User: The surface this binder covers is a largely helical face of a pectinesterase inhibitor from Myrtoideae. The binder is a 71-residue minibinder.

Target: MVKDICSKTQDPVFCMQVLAYDPPTKGAALLRSLALFSLDLAQAGASEARIAIDARINSTGDPQLREAFIECSAAYGAAVSALRDADKLLVSGDYVSLRTRASGVAAQVEQCQTSLKLKQEARQDPIGVKNNDLKRICSIILAISNLLLALN

Starting binder: SLKEYAFRIVEEADLEEDIEEEARESIEELYKNGVYRNPREFYIEIMMIIVYFIIANRRRRRRRRRRRRRR

Modelled complex:
Amino acid sequence: MVKDICSKTQDPVFCMQVLAYDPPTKGAALLRSLALFSLDLAQAGASEARIAIDARINSTGDPQLREAFIECSAAYGAAVSALRDADKLLVSGDYVSLRTRASGVAAQVEQCQTSLKLKQEARQDPIGVKNNDLKRICSIILAISNLLLALN
Amino acid sequence: SLKEYAFRIVEEADLEEDIEEEARESIEELYKNGVYRNPREFYIEIMMIIVYFIIANRRRRRRRRRRRRRR
């Protein structure tokens, strides 16, 4: 079970170290593994979205839409930075800071989405889909952080 | 498969029997009716279901403790 979960993360060795912690309950171990997997997805999703956004800046001819993608690029830069060491917060049990990081990423993603809506009406824009996915992953991380905090 | 892992997570979540059954039914409904662009969308939806029922289970257990202590 634990090895199977970890094999699906970006760093299986680190995942095993997180889960090799001997938490006081099995519920905490489960929640920590789900949070770690969600963090890996958030990190990968933010990085992929940043690449896609930068490509759109280079290819769009509409100046107003290009400006929106530039704003999105800045927002995703901040999101990637916030996520960079978030797994260390999980390992150390700093769930307050992890919750703050997840909230900050969601806010940056929402800034990007607002900029796109002001310049563009299509809700099926590929960047808009990535925004929604990342925002939902952040809500999962936030919910798990709150559950972990409630165990203490 | 992801479905098998989701059911294993539900089994390990220490949910009360009726809540566990509702979680399984919600996951089955997702697979029955789902049209998704990629496996990541399935993961997000499954995780939303699991976290929702873990939260619901904890709220039920808290309410039961408070009722017993009032007697």
């Amino acid at each position: 079970m634990v090895k199977d979960i970890c094999s699906k993360t970006q760093d299986p060795v680190f995942c095993m170290q997180v889960l090799a912690y001997d938490p006081p309950t099995k519920g905490a171990a489960l929640l920590r593994s789900l949070a770690l997997f969600s963090l890996d997805l958030a990190q990968a999703g933010a990085s992929e979205a940043r690449i896609a956004i930068d490509a759109r800046i280079n290819s769009t001819g509409d100046p107003q839409l290009r400006e929106a993608f530039i704003e999105c690029s800045a927002a995703y830069g901040a999101a990637v930075s916030a996520l960079r060491d978030a797994d260390k917060l999980l390992v150390s049990g700093d769930y307050v800071s992890l919750r703050t990081r997840a909230s900050g990423v969601a806010a940056q993603v929402e800034q990007c989405q607002t900029s796109l809506k002001l310049k563009q009406e299509a809700r099926q824009d590929p960047i808009g889909v990535k925004n929604n996915d990342l925002k939902r992953i952040c809500s999962i991380i936030l919910a798990i952080s709150n559950l972990l905090l409630a165990l203490n | 498969s992801l479905k098998e892992y989701a059911f294993r997570i539900v089994e390990e979540a220490d949910l009360e029997e009726d809540i566990e059954e509702e979680a399984r039914e919600s996951i089955e409904e997702l697979y029955k009716n789902g049209v998704y662009r990629n496996p990541r969308e399935f993961y997000i939806e499954i995780m939303m279901i699991i976290v929702y029922f873990i939260i619901a289970n904890r709220r039920r257990r808290r309410r039961r403790r408070r009722r017993r202590r009032r007697r």

How do they meet?

Reply: Binder helices 1 and 3 make most of the contact. Helix 3 lies along hydrophobic target residues, including L34, I140 and L147, and forms salt bridges with target E48 and R136. All structures and binding changes here are computed, not measured.

User: In the model, does binder mutation I44R tighten or loosen the complex?

Reply: It loosens the modelled complex. Binder I44, in helix 3, rests against target D133, R136 and I137, while the mutant has no reliable pose. A long, charged side chain probably fits poorly there.

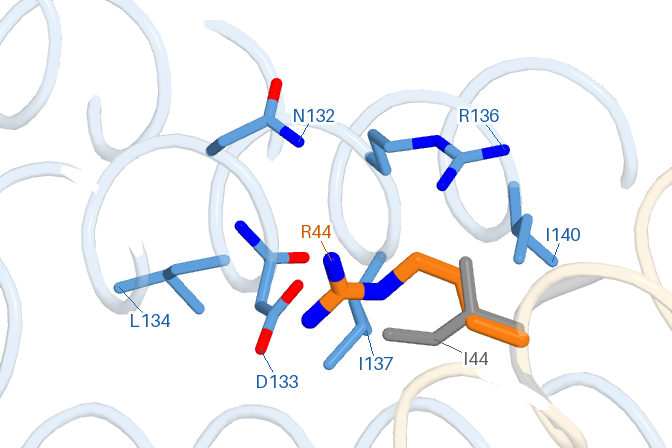
I44R overlaid on the earlier pose near target D133, R136 and I137, with the old side chain gray, the new orange and target residues blue. Only one of the repeated predictions is pictured each time, with dashes for its possible hydrogen bonds; the description keeps to bonds found in a majority of the models.

User: Should I expect E41Q to leave binding intact, or change it?

Reply: Expect a change for the better; this mutant becomes the running best. Neither side chain touches the target steadily from this helix 3 position, so contacts don't explain the gain.

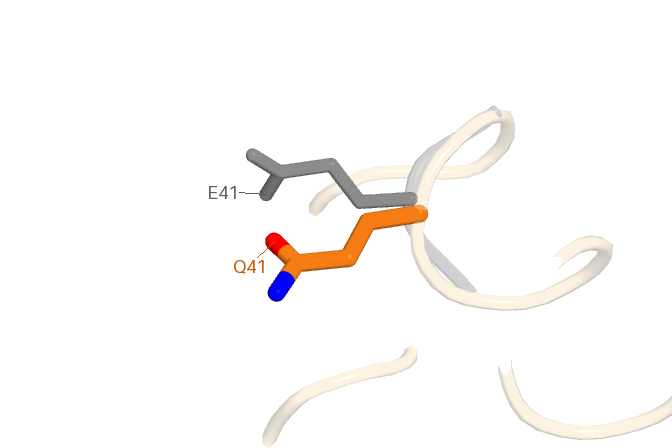
E41Q, with no target residue close enough to draw.

User: Predict how I44E, E45R and I55V together shift affinity.

Reply: Sharply downward, by prediction, with no dependable pose. The mutations put charge at hydrophobic position 44, reverse the charge pairing with target R136, and shorten the side chain touching target L147. Any could contribute.

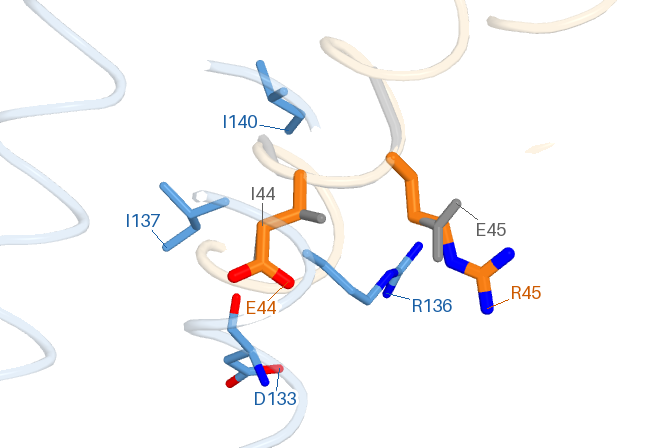
I44E and E45R on the earlier pose, near target D133, R136 and I137.

User: What happens when the binder carries I9M and I44A?

Reply: Predicted binding deteriorates greatly, and the placement becomes uncertain. In the running best, helix 1's I9 touches target L34. Alanine at 44 would leave less surface against target I137, but the mutations' effects aren't separated.

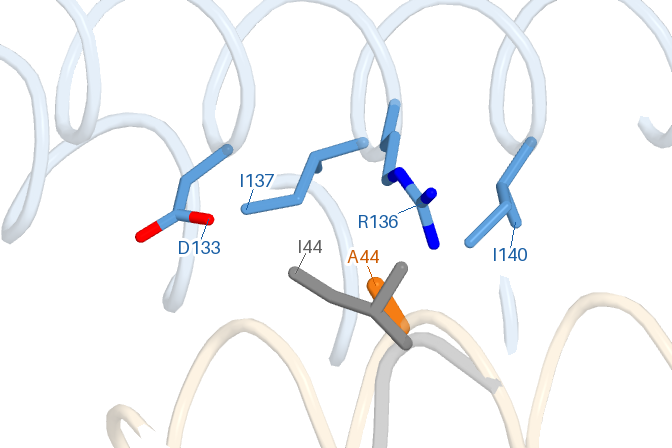
I44A near target D133, R136, I137 and I140.

User: Do Y5N and M48F do anything to binding?

Reply: Yes, they weaken it greatly in the model, which settles on no pose. Binder Y5 only grazes target F37, and M48 lies against target I140. A rigid phenylalanine might crowd that spot, though losing the tyrosine could also matter.

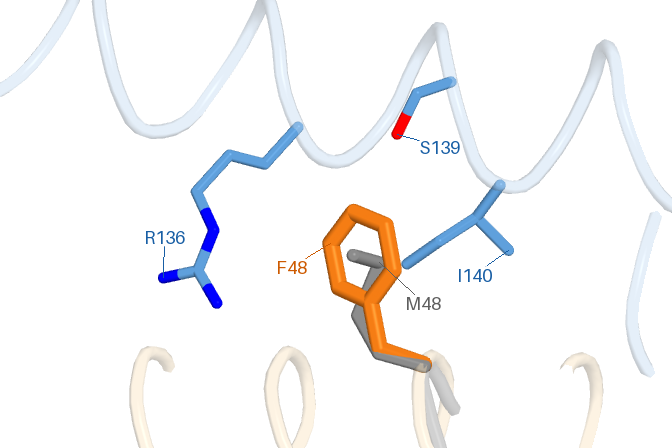
M48F on the earlier pose, near target R136, S139 and I140.

User: Do R40S and I44Y tighten or loosen the complex?

Reply: They loosen the computed complex considerably, leaving no trustworthy pose. Serine cannot keep binder R40's salt bridge with target E48, and tyrosine may be too bulky at 44. Every replacement of I44 so far appears in a poorer mutant.

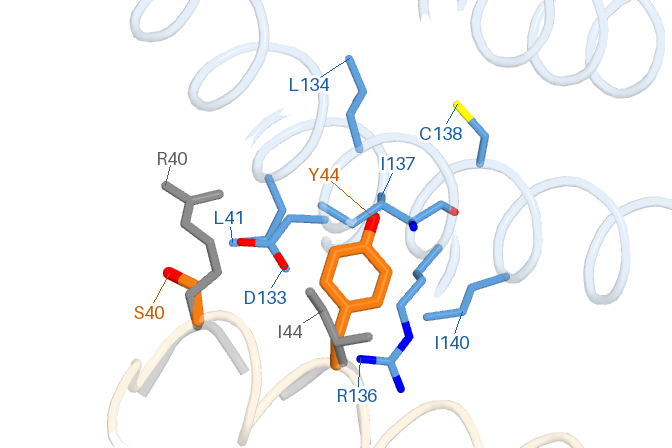
I44Y and R40S on the earlier pose, near target L41, D133 and R136.

User: Should I expect R58M to change binding?

Reply: Yes, for the worse, the model predicts. Binder R58, far along helix 3, brushes target L147 and A150; methionine settles against L147. That hydrophobic pairing looks reasonable, so the contacts leave the loss unexplained.

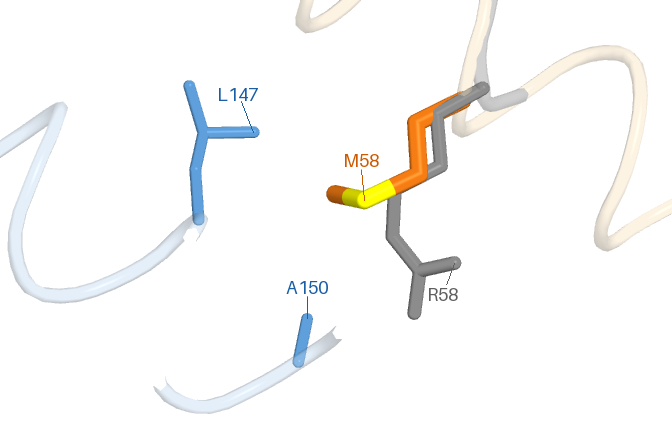
R58M beside target L147 and A150.

User: Which way does M47V shift affinity?

Reply: Affinity likely drops. Valine still touches target L34 and I140, but binder I9 loses L34 while Y5 picks up target D4. A short, branched side chain may fill this hydrophobic space less well.

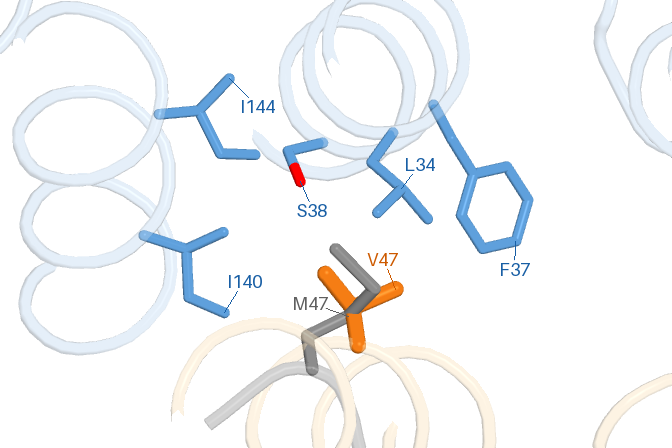
M47V among target L34, F37, S38 and I140.

User: What happens with E12D and E45Q?

Reply: Binding probably deteriorates a great deal, and no convincing pose emerges. Aspartate shortens the helix 1 side chain touching target L30, while glutamine removes the charge paired with target R136. This mutant cannot apportion the loss.

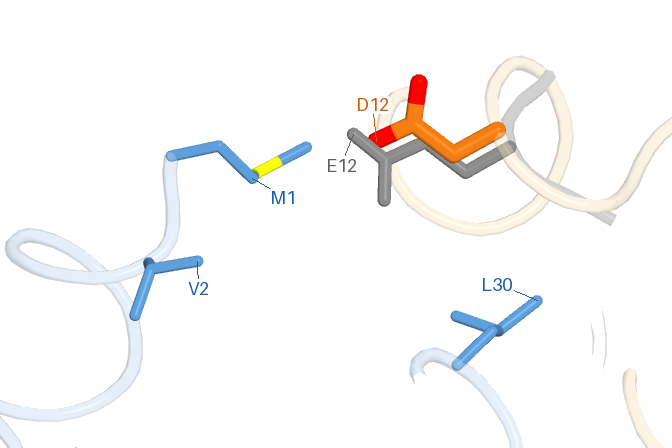
E12D near target M1, V2 and L30.

User: Does I54V do anything?

Reply: Yes, it weakens predicted binding. Both side chains reach target L147 from helix 3, but valine is a carbon smaller and presumably buries less hydrophobic surface.

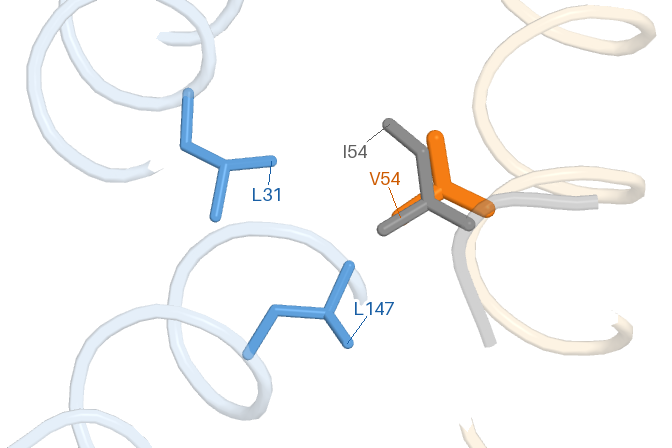
I54V near target L31 and L147.

User: Does E45Q alone tighten or loosen the complex?

Reply: It loosens the modelled complex. The salt bridge to target R136 disappears, and new contacts apparently fail to compensate: binder Q41 hydrogen-bonds to target D133 and R136, and I9 touches target M1. The loss is smaller than with E12D included, suggesting that aspartate adds a cost.

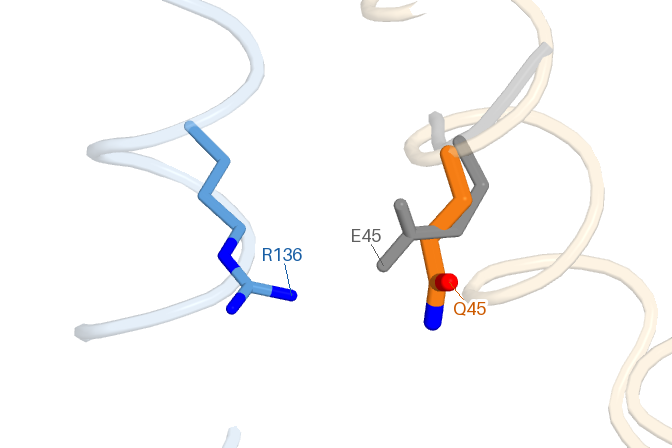
E45Q beside target R136.

User: Should I expect E12S and M48E to leave binding intact?

Reply: Expect a large improvement; both carry forward in the new running best. Serine keeps the contact with target L30. Binder E48 still lies against target I140 and adds a salt bridge to R136, while binder R40 gains one with target D11. Glutamate plausibly suits this border between hydrophobic and charged surface, but neither mutation is tested alone.

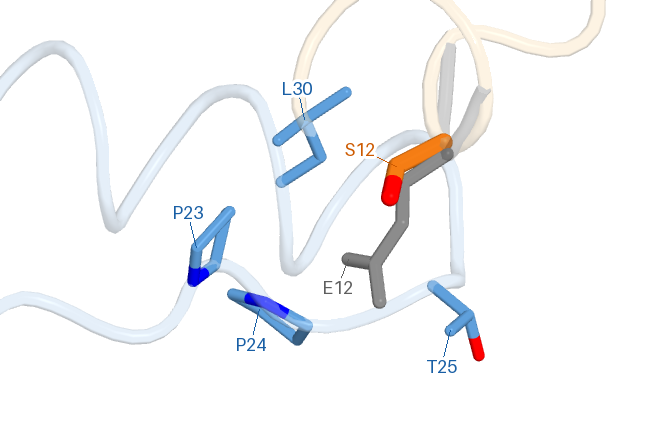
E12S near target P23, P24 and L30, with the old binder overlaid on the new pose.

User: Predict the direction for K3L with R58M.

Reply: Neither direction; affinity is likely about unchanged, so the running best stays. Binder position 3, in helix 1, makes no lasting contact either way. Methionine keeps target L147 and adds A150, and binder S12 hydrogen-bonds to target P24's backbone. Again, R58M brings no evident benefit.

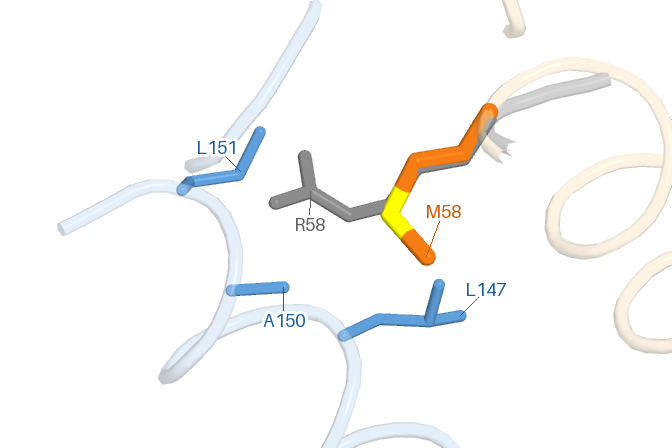
R58M near target L147, A150 and L151.

User: What happens with Q41R and V51G?

Reply: Predicted binding deteriorates severely, without a reliable pose. Binder Q41 now hydrogen-bonds to target D133 and R136, and arginine might repel the latter. Glycine removes V51's light contact with target A143, I144 and L147 and could destabilize helix 3. Either may be responsible.

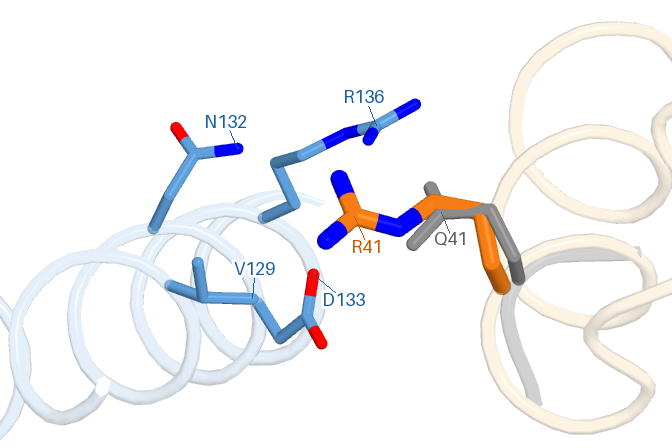
Q41R on the earlier pose, near target D133 and R136.

User: Does V51L do anything?

Reply: Not really, it's neutral in the model and isn't kept. Leucine sits more firmly against target I140 and I144, suggesting that the site tolerates a larger hydrophobic side chain without rewarding it.

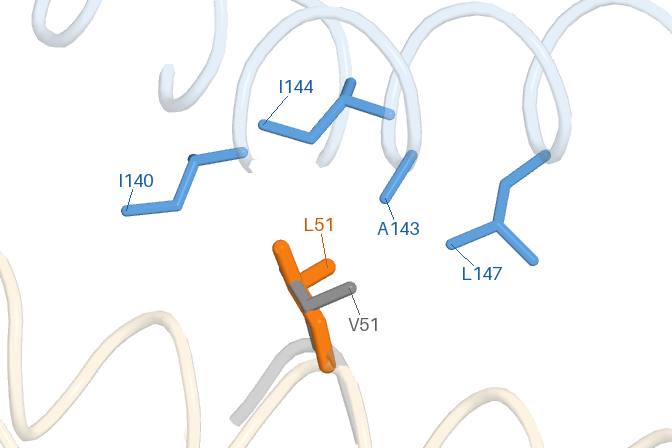
V51L among target I140, A143, I144 and L147.

User: Does A13F tighten or loosen the complex?

Reply: Neither; the modelled complex is about as tight, and alanine stays. Alanine skims target L30 from helix 1, whereas phenylalanine reaches L30, L31 and L34. Binder Y5 gains target P23, but S12 loses L30, so the changes may offset each other.

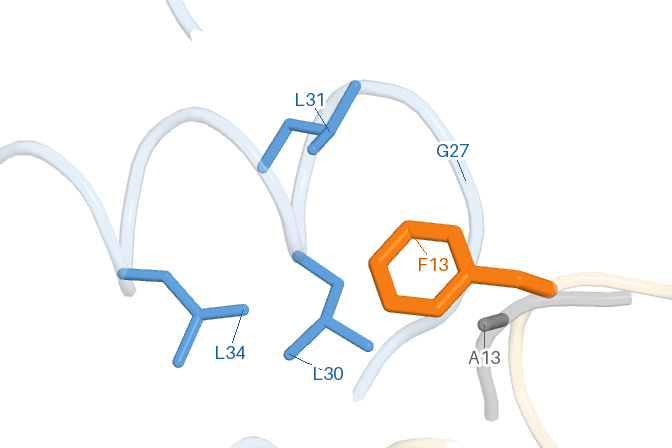
A13F near target L30, L31 and L34.

User: Should I expect I27V, E45S and M47L to change binding?

Reply: Yes, for the better by prediction, and all are kept. Binder position 27, in helix 2, has no steady target contact before or after. Serine trades the salt bridge with target R136 for a hydrogen bond, perhaps affordable now that binder E48 pairs with that arginine. Leucine retains target L34 and I140 and adds F37 and S38.

The pose also shifts. Binder R40 gains a hydrogen bond to target L41's backbone, while binder L2, Y5 and I9 lose target L19, V18 and L34, respectively. No single mutation can take the credit.

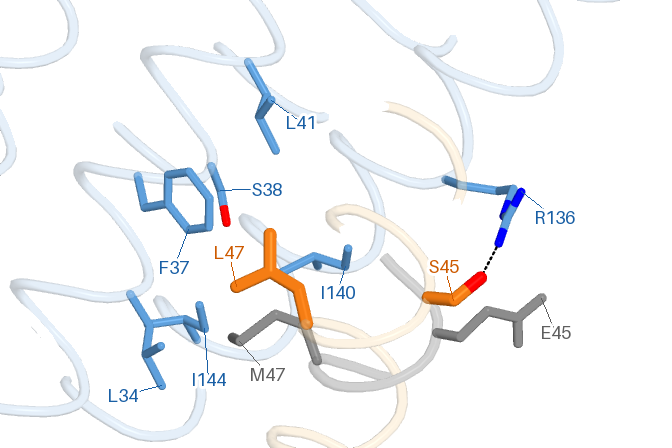
M47L and E45S near target L34, F37, S38, R136 and I140.

User: Which design is best overall?

Reply: That last mutant, predicted to bind far better than the start, with a confidently modelled interface. It carries E12S, I27V, E41Q, E45S, M47L and M48E.

Final binder: SLKEYAFRIVESADLEEDIEEEARESVEELYKNGVYRNPRQFYISILEIIVYFIIANRRRRRRRRRRRRRR

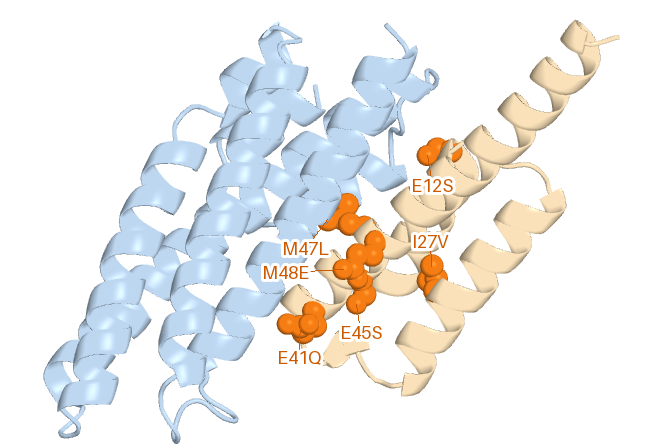
The final complex, with the target pale blue, the binder pale orange and side chains that differ from the start as orange spheres.

User: What does this target want from a binder?

Reply: The predictions favor a hydrophobic stripe along binder helix 3: isoleucine at 44 against target I137 and its neighbors, leucine or methionine at 47 against L34 and I140, valine or leucine at 51 by I144, and isoleucines at 54 and 55 on L147. Binder Y43 covers target M16, F37 and L41, while helix 1's Y5 and I9 lie by target M16 and A20, though these positions are not tested singly.

Beside that stripe, the favored design has polar partners: binder Q41, S45 and E48 engage target R136, and binder R40 pairs with target E48.

The predictions argue against replacing binder I44, shrinking 47 or 54 to valine, and removing the charge at 45 when no other acid pairs with target R136. Extra hydrophobic bulk at 13 or 51 adds contact without a predicted gain.